Nanobody substitutions against a response regulator receiver domain

Target, a response regulator receiver domain-containing protein from Roseobacteraceae: MRRILVLDDEALIALDLAGVLEDEGFAVCGPYNSVDDALDAIDAHAPDGAILDVNLGQDKTSAPVADRLGQHDIPFAFLTGYEQIDEKLEERHRDRPRLGKPFDRTRIATLVRGMLGN

Starting nanobody, numbered sequentially along its chain: DVQLVESGGGSVQAGGSLRLSCAASGKTLLILDAGWFRQAPGKEREGVAAGNAADPSTYYADSVKGRFTVSLDNAENTVYLQMNSLKPEDTALYYCAARNYLGDPTLRPEDYDYWGQGTQVTVSS

Predicted complex (target, then binder):
């Protein structure tokens, strides 16, 4: 069973995403709402993939978590709105896949299959 | 880092059919919005059809609805445009485009990041 780390500071979105992932046969690592908790989880649990909200509130982004996932060669995608994506992503993460909000069950399943290579 | 290569263009009589292909490499179509665009001489590039692997047949220009169909082959990483009941006004250079975003695909050319070289479709009256 593949484990997917979920990082999103909006609790209802995070729980909805976790539920969809579980229904699709994935285990969920989290969901987490902070960079520090997500970083600890990557080190402790070695997830197989991740979905990260770009904005974590209070001018914080998930970029440090994306950096750590990249260091471990763990595939991940950003969950974000389309129109503001380039301002929030550093250039080194612009090629990572992005899932638009609002999302549905089919989009999440499709993204995760593409991200994990099947 | 996404390469798109169109094929299948050509000349056909009005009422005929053509199937365009767009082979993608570098990224899987599972994580991309993709679309077909066209540009006739002296006209602006316009959106024809767009979709993604979650909903392959989401958006069509009014002028092609009922005649054109988008489909995807995830195993071949290829998007298709089936064009039926072709008309002389469908004559154009057809482009495949993609963006690194899985959402609600659009028919606006400015929303797309990756473009193919185009394949010519010519419909004779």
């Amino acid at each position: 069973m593949r484990r997917i780390l979920v990082l999103d500071d909006e609790a209802l979105i995070a729980l909805d995403l976790a539920g969809v992932l579980e229904d699709e046969g994935f285990a969920v690592c989290g969901p987490y709402n902070s960079v520090d908790d997500a970083l600890d989880a990557i080190d402790a649990h070695a997830p197989d993939g991740a979905i990260l909200d770009v904005n974590l509130g209070q001018d914080k982004t998930s970029a440090p978590v994306a950096d750590r996932l990249g260091q471990h060669d763990i595939p991940f995608a950003f969950l974000t709105g389309y129109e503001q994506i380039d301002e929030k992503l550093e250039e080194r993460h612009r090629d990572r896949p992005r899932l638009g909000k609002p999302f549905d069950r089919t989009r999440i399943a499709t993204l995760v299959r593409g991200m994990l290579g099947n | 880092d996404v390469q798109l290569v169109e094929s299948g263009g050509g000349s056909v009589q009005a009422g005929g059919s053509l199937r365009l292909s767009c082979a993608a490499s570098g990224k899987t179509l599972l994580i991309l919005d993709a679309g077909w665009f066209r540009q006739a001489p002296g006209k602006e590039r316009e959106g024809v059809a767009a979709g993604n692997a979650a909903d392959p047949s989401t958006y069509y220009a009014d002028s092609v609805k009922g005649r054109f169909t988008v489909s995807l082959d995830n195993a071949e990483n290829t998007v298709y445009l089936q064009m039926n009941s072709l008309k002389p006004e469908d004559t154009a250079l057809y482009y495949c485009a993609a963006r690194n975003y899985l959402g609600d695909p659009t028919l606006r050319p400015e929303d797309y990041d990756y473009w193919g070289q185009g394949t010519q479709v010519t419909v004779s009256s």

All structures and binding effects here are computed predictions, with no experimental measurements behind them.

1. The first design makes L102→S and D104→E in the nanobody's CDR3. The modeled complex suggests that the pair greatly loosens binding relative to the parent sequence, meaning the best design so far. In the parent, L102 forms backbone hydrogen bonds with target R98 and G100 and rests against T110 and L111, while binder D104 forms a salt bridge with target R107. The variant cannot be placed reliably. Losing leucine's nonpolar bulk is a plausible cause, but the two effects cannot be separated.

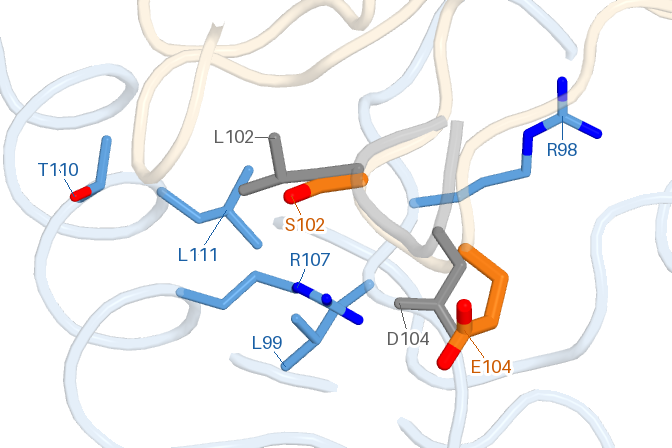
L102→S and D104→E near target R98, L99, R107, T110 and L111, with old side chains gray, new ones orange and target residues blue. In every panel, a dashed line is a polar contact in that particular model; some don't hold up in repeat predictions, and the text doesn't count them.

2. With L102→F alone, predicted binding weakens. The ring keeps leucine's contacts and also reaches target R107, while binder N100 gains a contact with target D95 and binder L30 loses one with R113. These changes do not clearly explain the decline, and L102 stays.

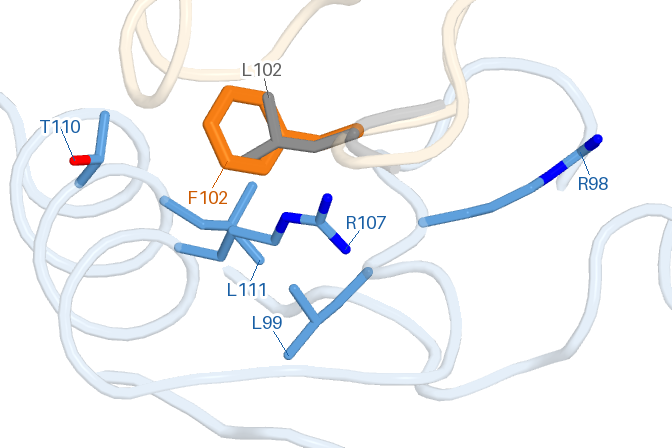
L102→F with target R98, L99, R107, T110 and L111.

3. Once Y101→N is in CDR3, affinity is expected to be much lower. The tyrosine lies against target Y82, R98 and G100 and hydrogen-bonds to the Y82 backbone. With asparagine, no dependable binding arrangement emerges. A short amide probably cannot replace the broad surface of the ring.

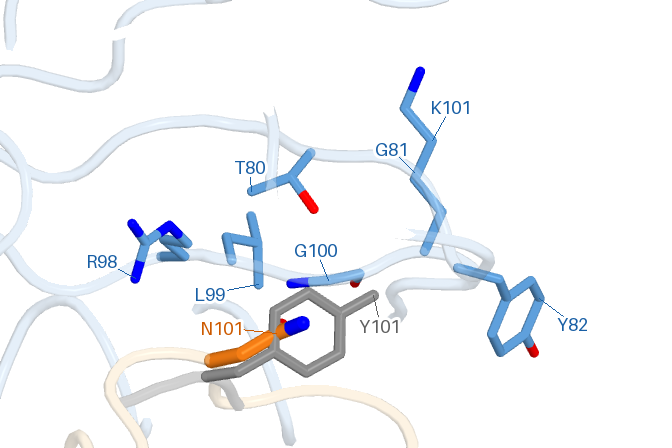
Y101→N with target Y82, R98, G100 and neighboring residues.

4. For the N100→Y variant, also in CDR3, modeled binding probably deteriorates. Asparagine hydrogen-bonds to the backbone of target R94, D95 and R96. Tyrosine keeps main-chain bonding to R98 but merely leans on D95, and binder K27, T28 and L30 each lose a contact. A compact amide seems to suit this target loop better than a ring does.

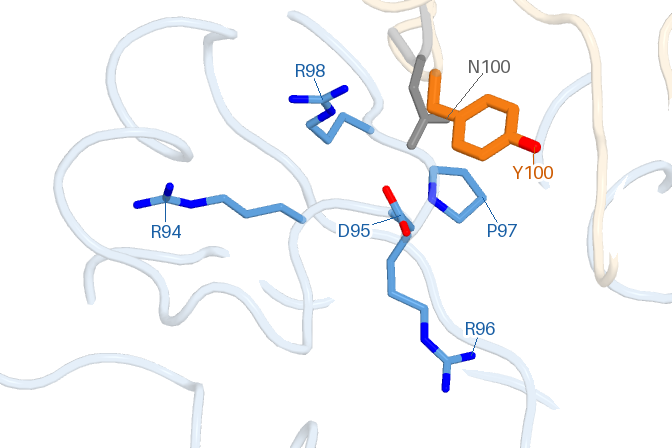
N100→Y with the target stretch from R94 to R98.

5. Following T28→I in CDR1, the nanobody is predicted to bind more strongly. Threonine touches target G114, whereas isoleucine has no consistent partner. However, the whole binder shifts, forming salt bridges from its D55 to target R107 and from its R99 to target E83. The gain may come from this repositioning, although some CDR1 contacts are lost and D55 now sits near the like-charged target D104. This design becomes the parent sequence.

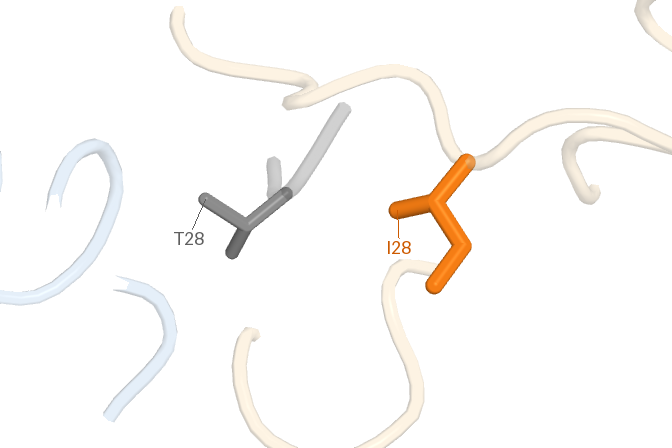
T28→I, with the old binder laid onto the new pose and no target residue close enough to draw.

6. D104→Y in the binder's CDR3 appears detrimental to predicted binding. The salt bridge to target R107 gives way to simple contact with the ring, and binder A54 loses touch with target T106. Either the lost charge or the added bulk could be responsible, and this design cannot distinguish them. The aspartate is retained.

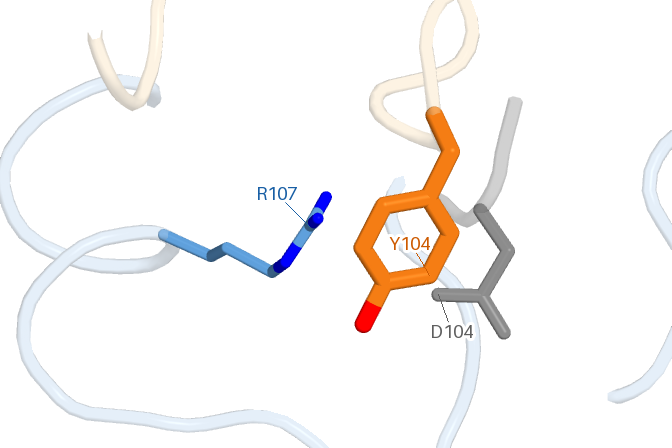
Binder D104→Y beside target R107.

7. The modeled complex suggests that L30→Y in CDR1 leaves binding about the same. Both side chains rest on target G114, so the larger ring finds no new partner, although binder L102 picks up a contact with target L111. The parent sequence keeps L30.

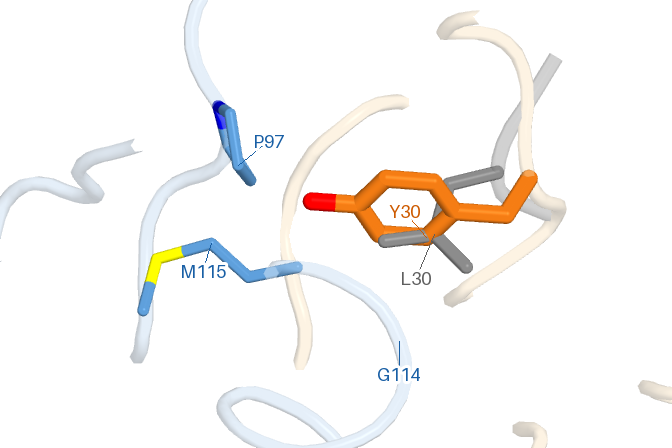
L30→Y with target P97, G114 and M115.

8. With D55→V in CDR2, computed binding weakens. Aspartate pairs with target R107 but also lies near the acidic target D104. Valine removes both the attraction and the repulsion, and only grazes target T106. It apparently offers too little contact to make up for the salt bridge.

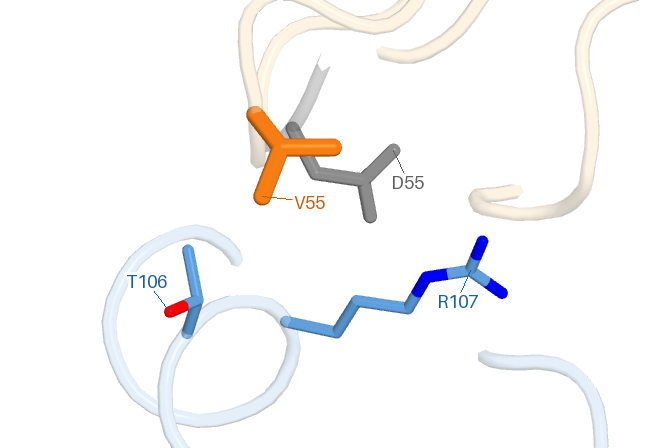
D55→V with target T106 and R107.

9. Once A54→R in CDR2 and R99→Y in CDR3 are both present, predicted affinity is far lower. In the parent, A54 fits against target T106, R107 and T110, and R99 pairs with target E83. The variant has no trustworthy placement. A long positive side chain could crowd the helix and repel R107, while tyrosine cannot form the salt bridge. Either or both may matter.

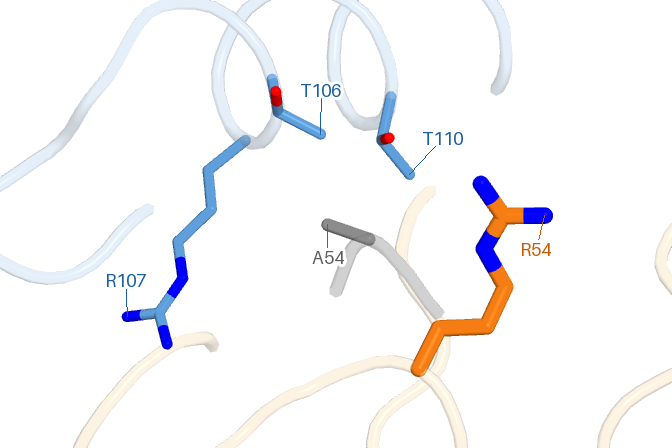
A54→R near target T106, R107 and T110, with the variant laid onto the earlier design's pose.

10. For the L29→F variant in CDR1, modeled binding probably improves. Leucine has no lasting target contact, and phenylalanine only brushes target D95. Elsewhere, binder V2 meets D95, binder L32 meets target P97, and binder N100 gains a hydrogen bond to the target R94 backbone. The ring may act indirectly, settling the nanobody against this loop. F29 joins I28 in the parent sequence.

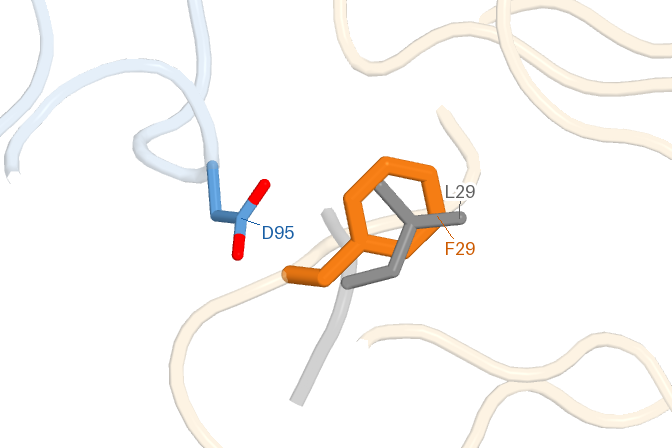
L29→F beside target D95, with the old binder laid onto the new pose.

11. Following D104→A in CDR3, the nanobody is expected to bind about as strongly as before. Alanine gives up the salt bridge to target R107, while the backbone of binder L102 gains a hydrogen bond to that arginine. The bridge thus seems dispensable in this parent, which suggests that bulk contributes to the penalty for tyrosine in design 6. The parent sequence is unchanged.

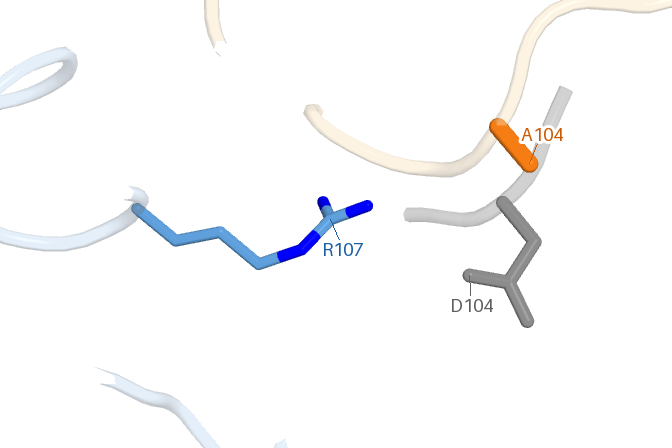
Binder D104→A beside target R107.

12. R99→M and N100→H together in CDR3 appear detrimental to computed binding. Methionine loses the salt bridge to target E83 and only skims target Y82 and R98. Histidine still bonds to target D95 and R98, but not to the backbone of R94 or R96. This fits the preference for asparagine suggested by design 4, though neither substitution is isolated here.

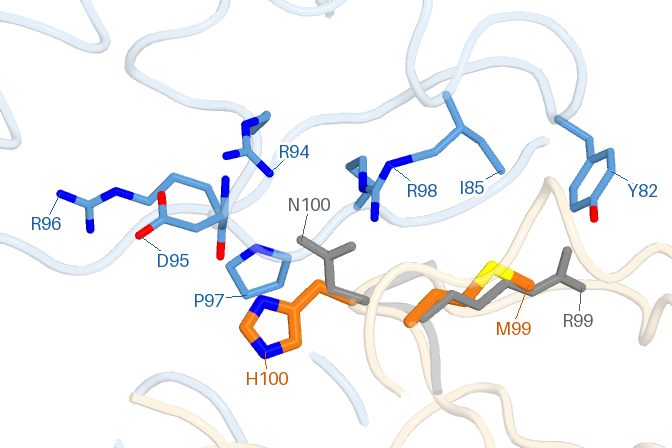
N100→H and R99→M with target Y82, I85 and R94 to R98.

13. The modeled complex suggests that D55→Y in CDR2 with Y114→K in CDR3 makes little difference to binding. Y55 trades the salt bridge with target R107 for a hydrogen bond to target D104 and contact with D104, T106 and R107. K114 turns a hydrogen bond with target D95 into a salt bridge. Tyrosine may compensate where valine does not, or the two substitutions may offset each other. Neither is carried forward.

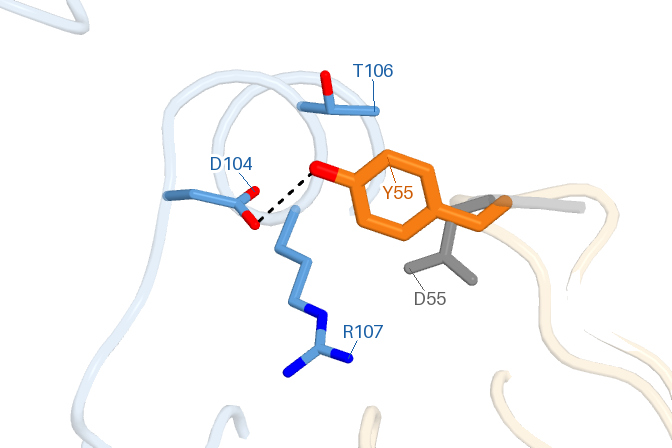
D55→Y with target D104, T106 and R107.

14. With L102→N in CDR3, predicted binding weakens. In the current parent, leucine lies against target L99 and R107. Asparagine keeps these neighbors and the main-chain bond to target R98, but exchanges the one to G100 for one to R107. A polar amide is probably a poorer match for L99 and the nonpolar stem of R107.

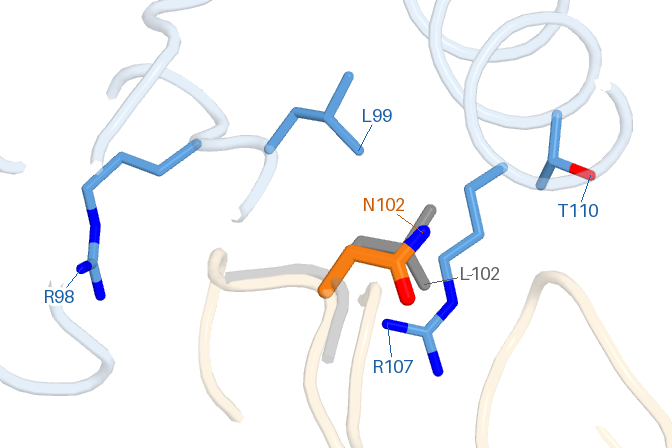
L102→N with target R98, L99, R107 and T110.

15. Once F29→Y is in CDR1, affinity is expected to be lower. Where phenylalanine just reaches target D95, tyrosine hydrogen-bonds to target R96 and lies against R96 and P97. Meanwhile, binder V2, I28 and L30 lose their contacts with target D95, R96 and P97, respectively. The new hydrogen bond may come at the expense of the neighbors' fit, and F29 stays.

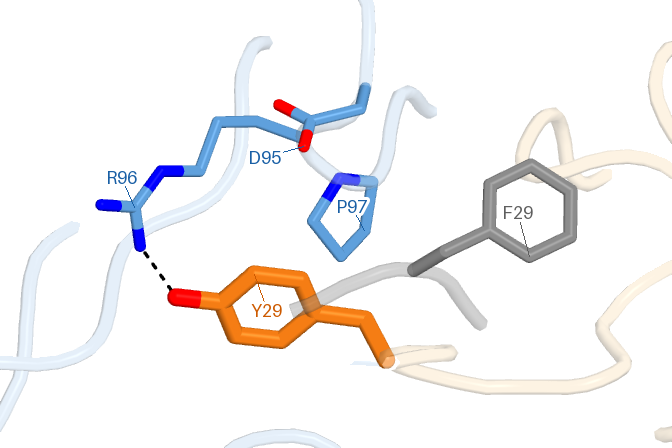
F29→Y with target D95, R96 and P97.

16. For the variant with N52→E in CDR2 and L102→F in CDR3, modeled binding probably improves. N52 makes only slight contact with target R107, whereas E52 forms a salt bridge to it. F102 adds target T110 to leucine's contacts with L99 and R107, but loses the backbone bonds to R98 and G100. Binder L30 gains target L111, while the salt bridges of binder D55 and R99 disappear. L102→F alone is unfavorable in design 2, but that parent differs, so the gain cannot be assigned to E52. Both substitutions enter the parent sequence.

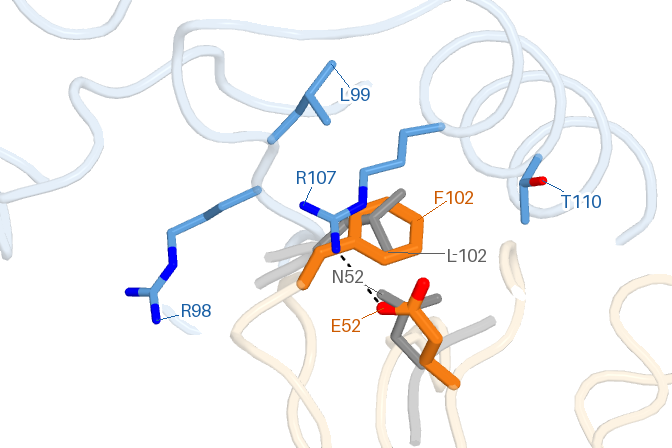
L102→F and N52→E with target R98, L99, R107 and T110.

17. Following I28→Y in CDR1, the nanobody is predicted to bind about as strongly as before. Isoleucine now rests against target D95 and R96. Tyrosine keeps R96, reaches target P75 and hydrogen-bonds to target D73, but both it and binder Y114 lose their packing against D95. The gains and losses seem to balance, and I28 stays.

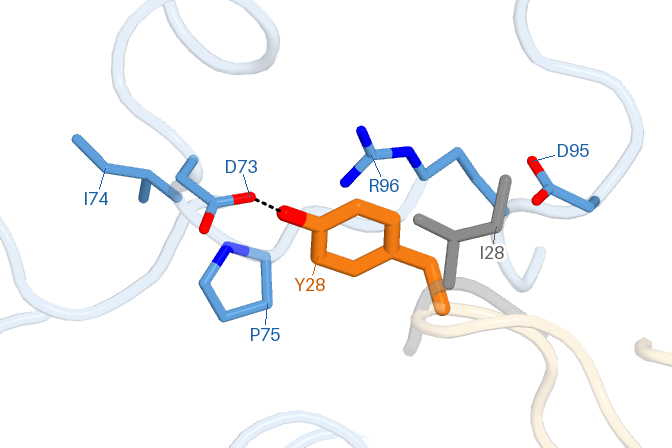
I28→Y with target D73, I74, P75, D95 and R96.

The best design overall is design 16, carrying T28→I, L29→F, N52→E and L102→F. Its interface is modeled with confidence, and it is predicted to bind far better than the starting nanobody.

Final sequence: DVQLVESGGGSVQAGGSLRLSCAASGKIFLILDAGWFRQAPGKEREGVAAGEAADPSTYYADSVKGRFTVSLDNAENTVYLQMNSLKPEDTALYYCAARNYFGDPTLRPEDYDYWGQGTQVTVSS

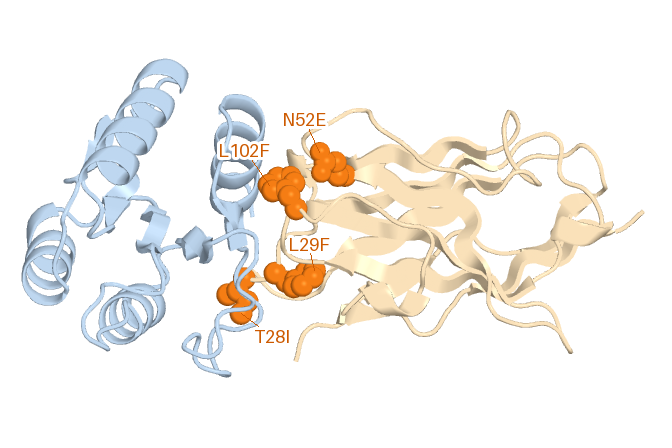
The final complex, with the target pale blue, the binder pale orange and side chains that differ from the start shown as orange spheres.

The predictions favor a binder that spans the target's R94–P97 loop, the strand at R98 and L99, and the helix from T106 to M115. Along the loop and strand, they favor asparagine at binder position 100 for backbone hydrogen bonds, tyrosine at 101 against target R98, and nonpolar side chains at 28 and 29 near target D95. Binder position 102 suits a large hydrophobic residue, with the choice between leucine and phenylalanine depending on the surrounding sequence.

On the helix, the favored design places alanine at binder position 54, leucine at 30, and an acidic partner for target R107, supplied by E52. Binder D55 also does better than valine when it pairs with R107, whereas the charge of binder D104 seems optional.

The predictions argue against asparagine at binder positions 101 or 102, tyrosine at 29, 100 or 104, and valine at 55. The pairs S102 with E104, R54 with Y99, and M99 with H100 are also disfavored, although their members are not tested singly.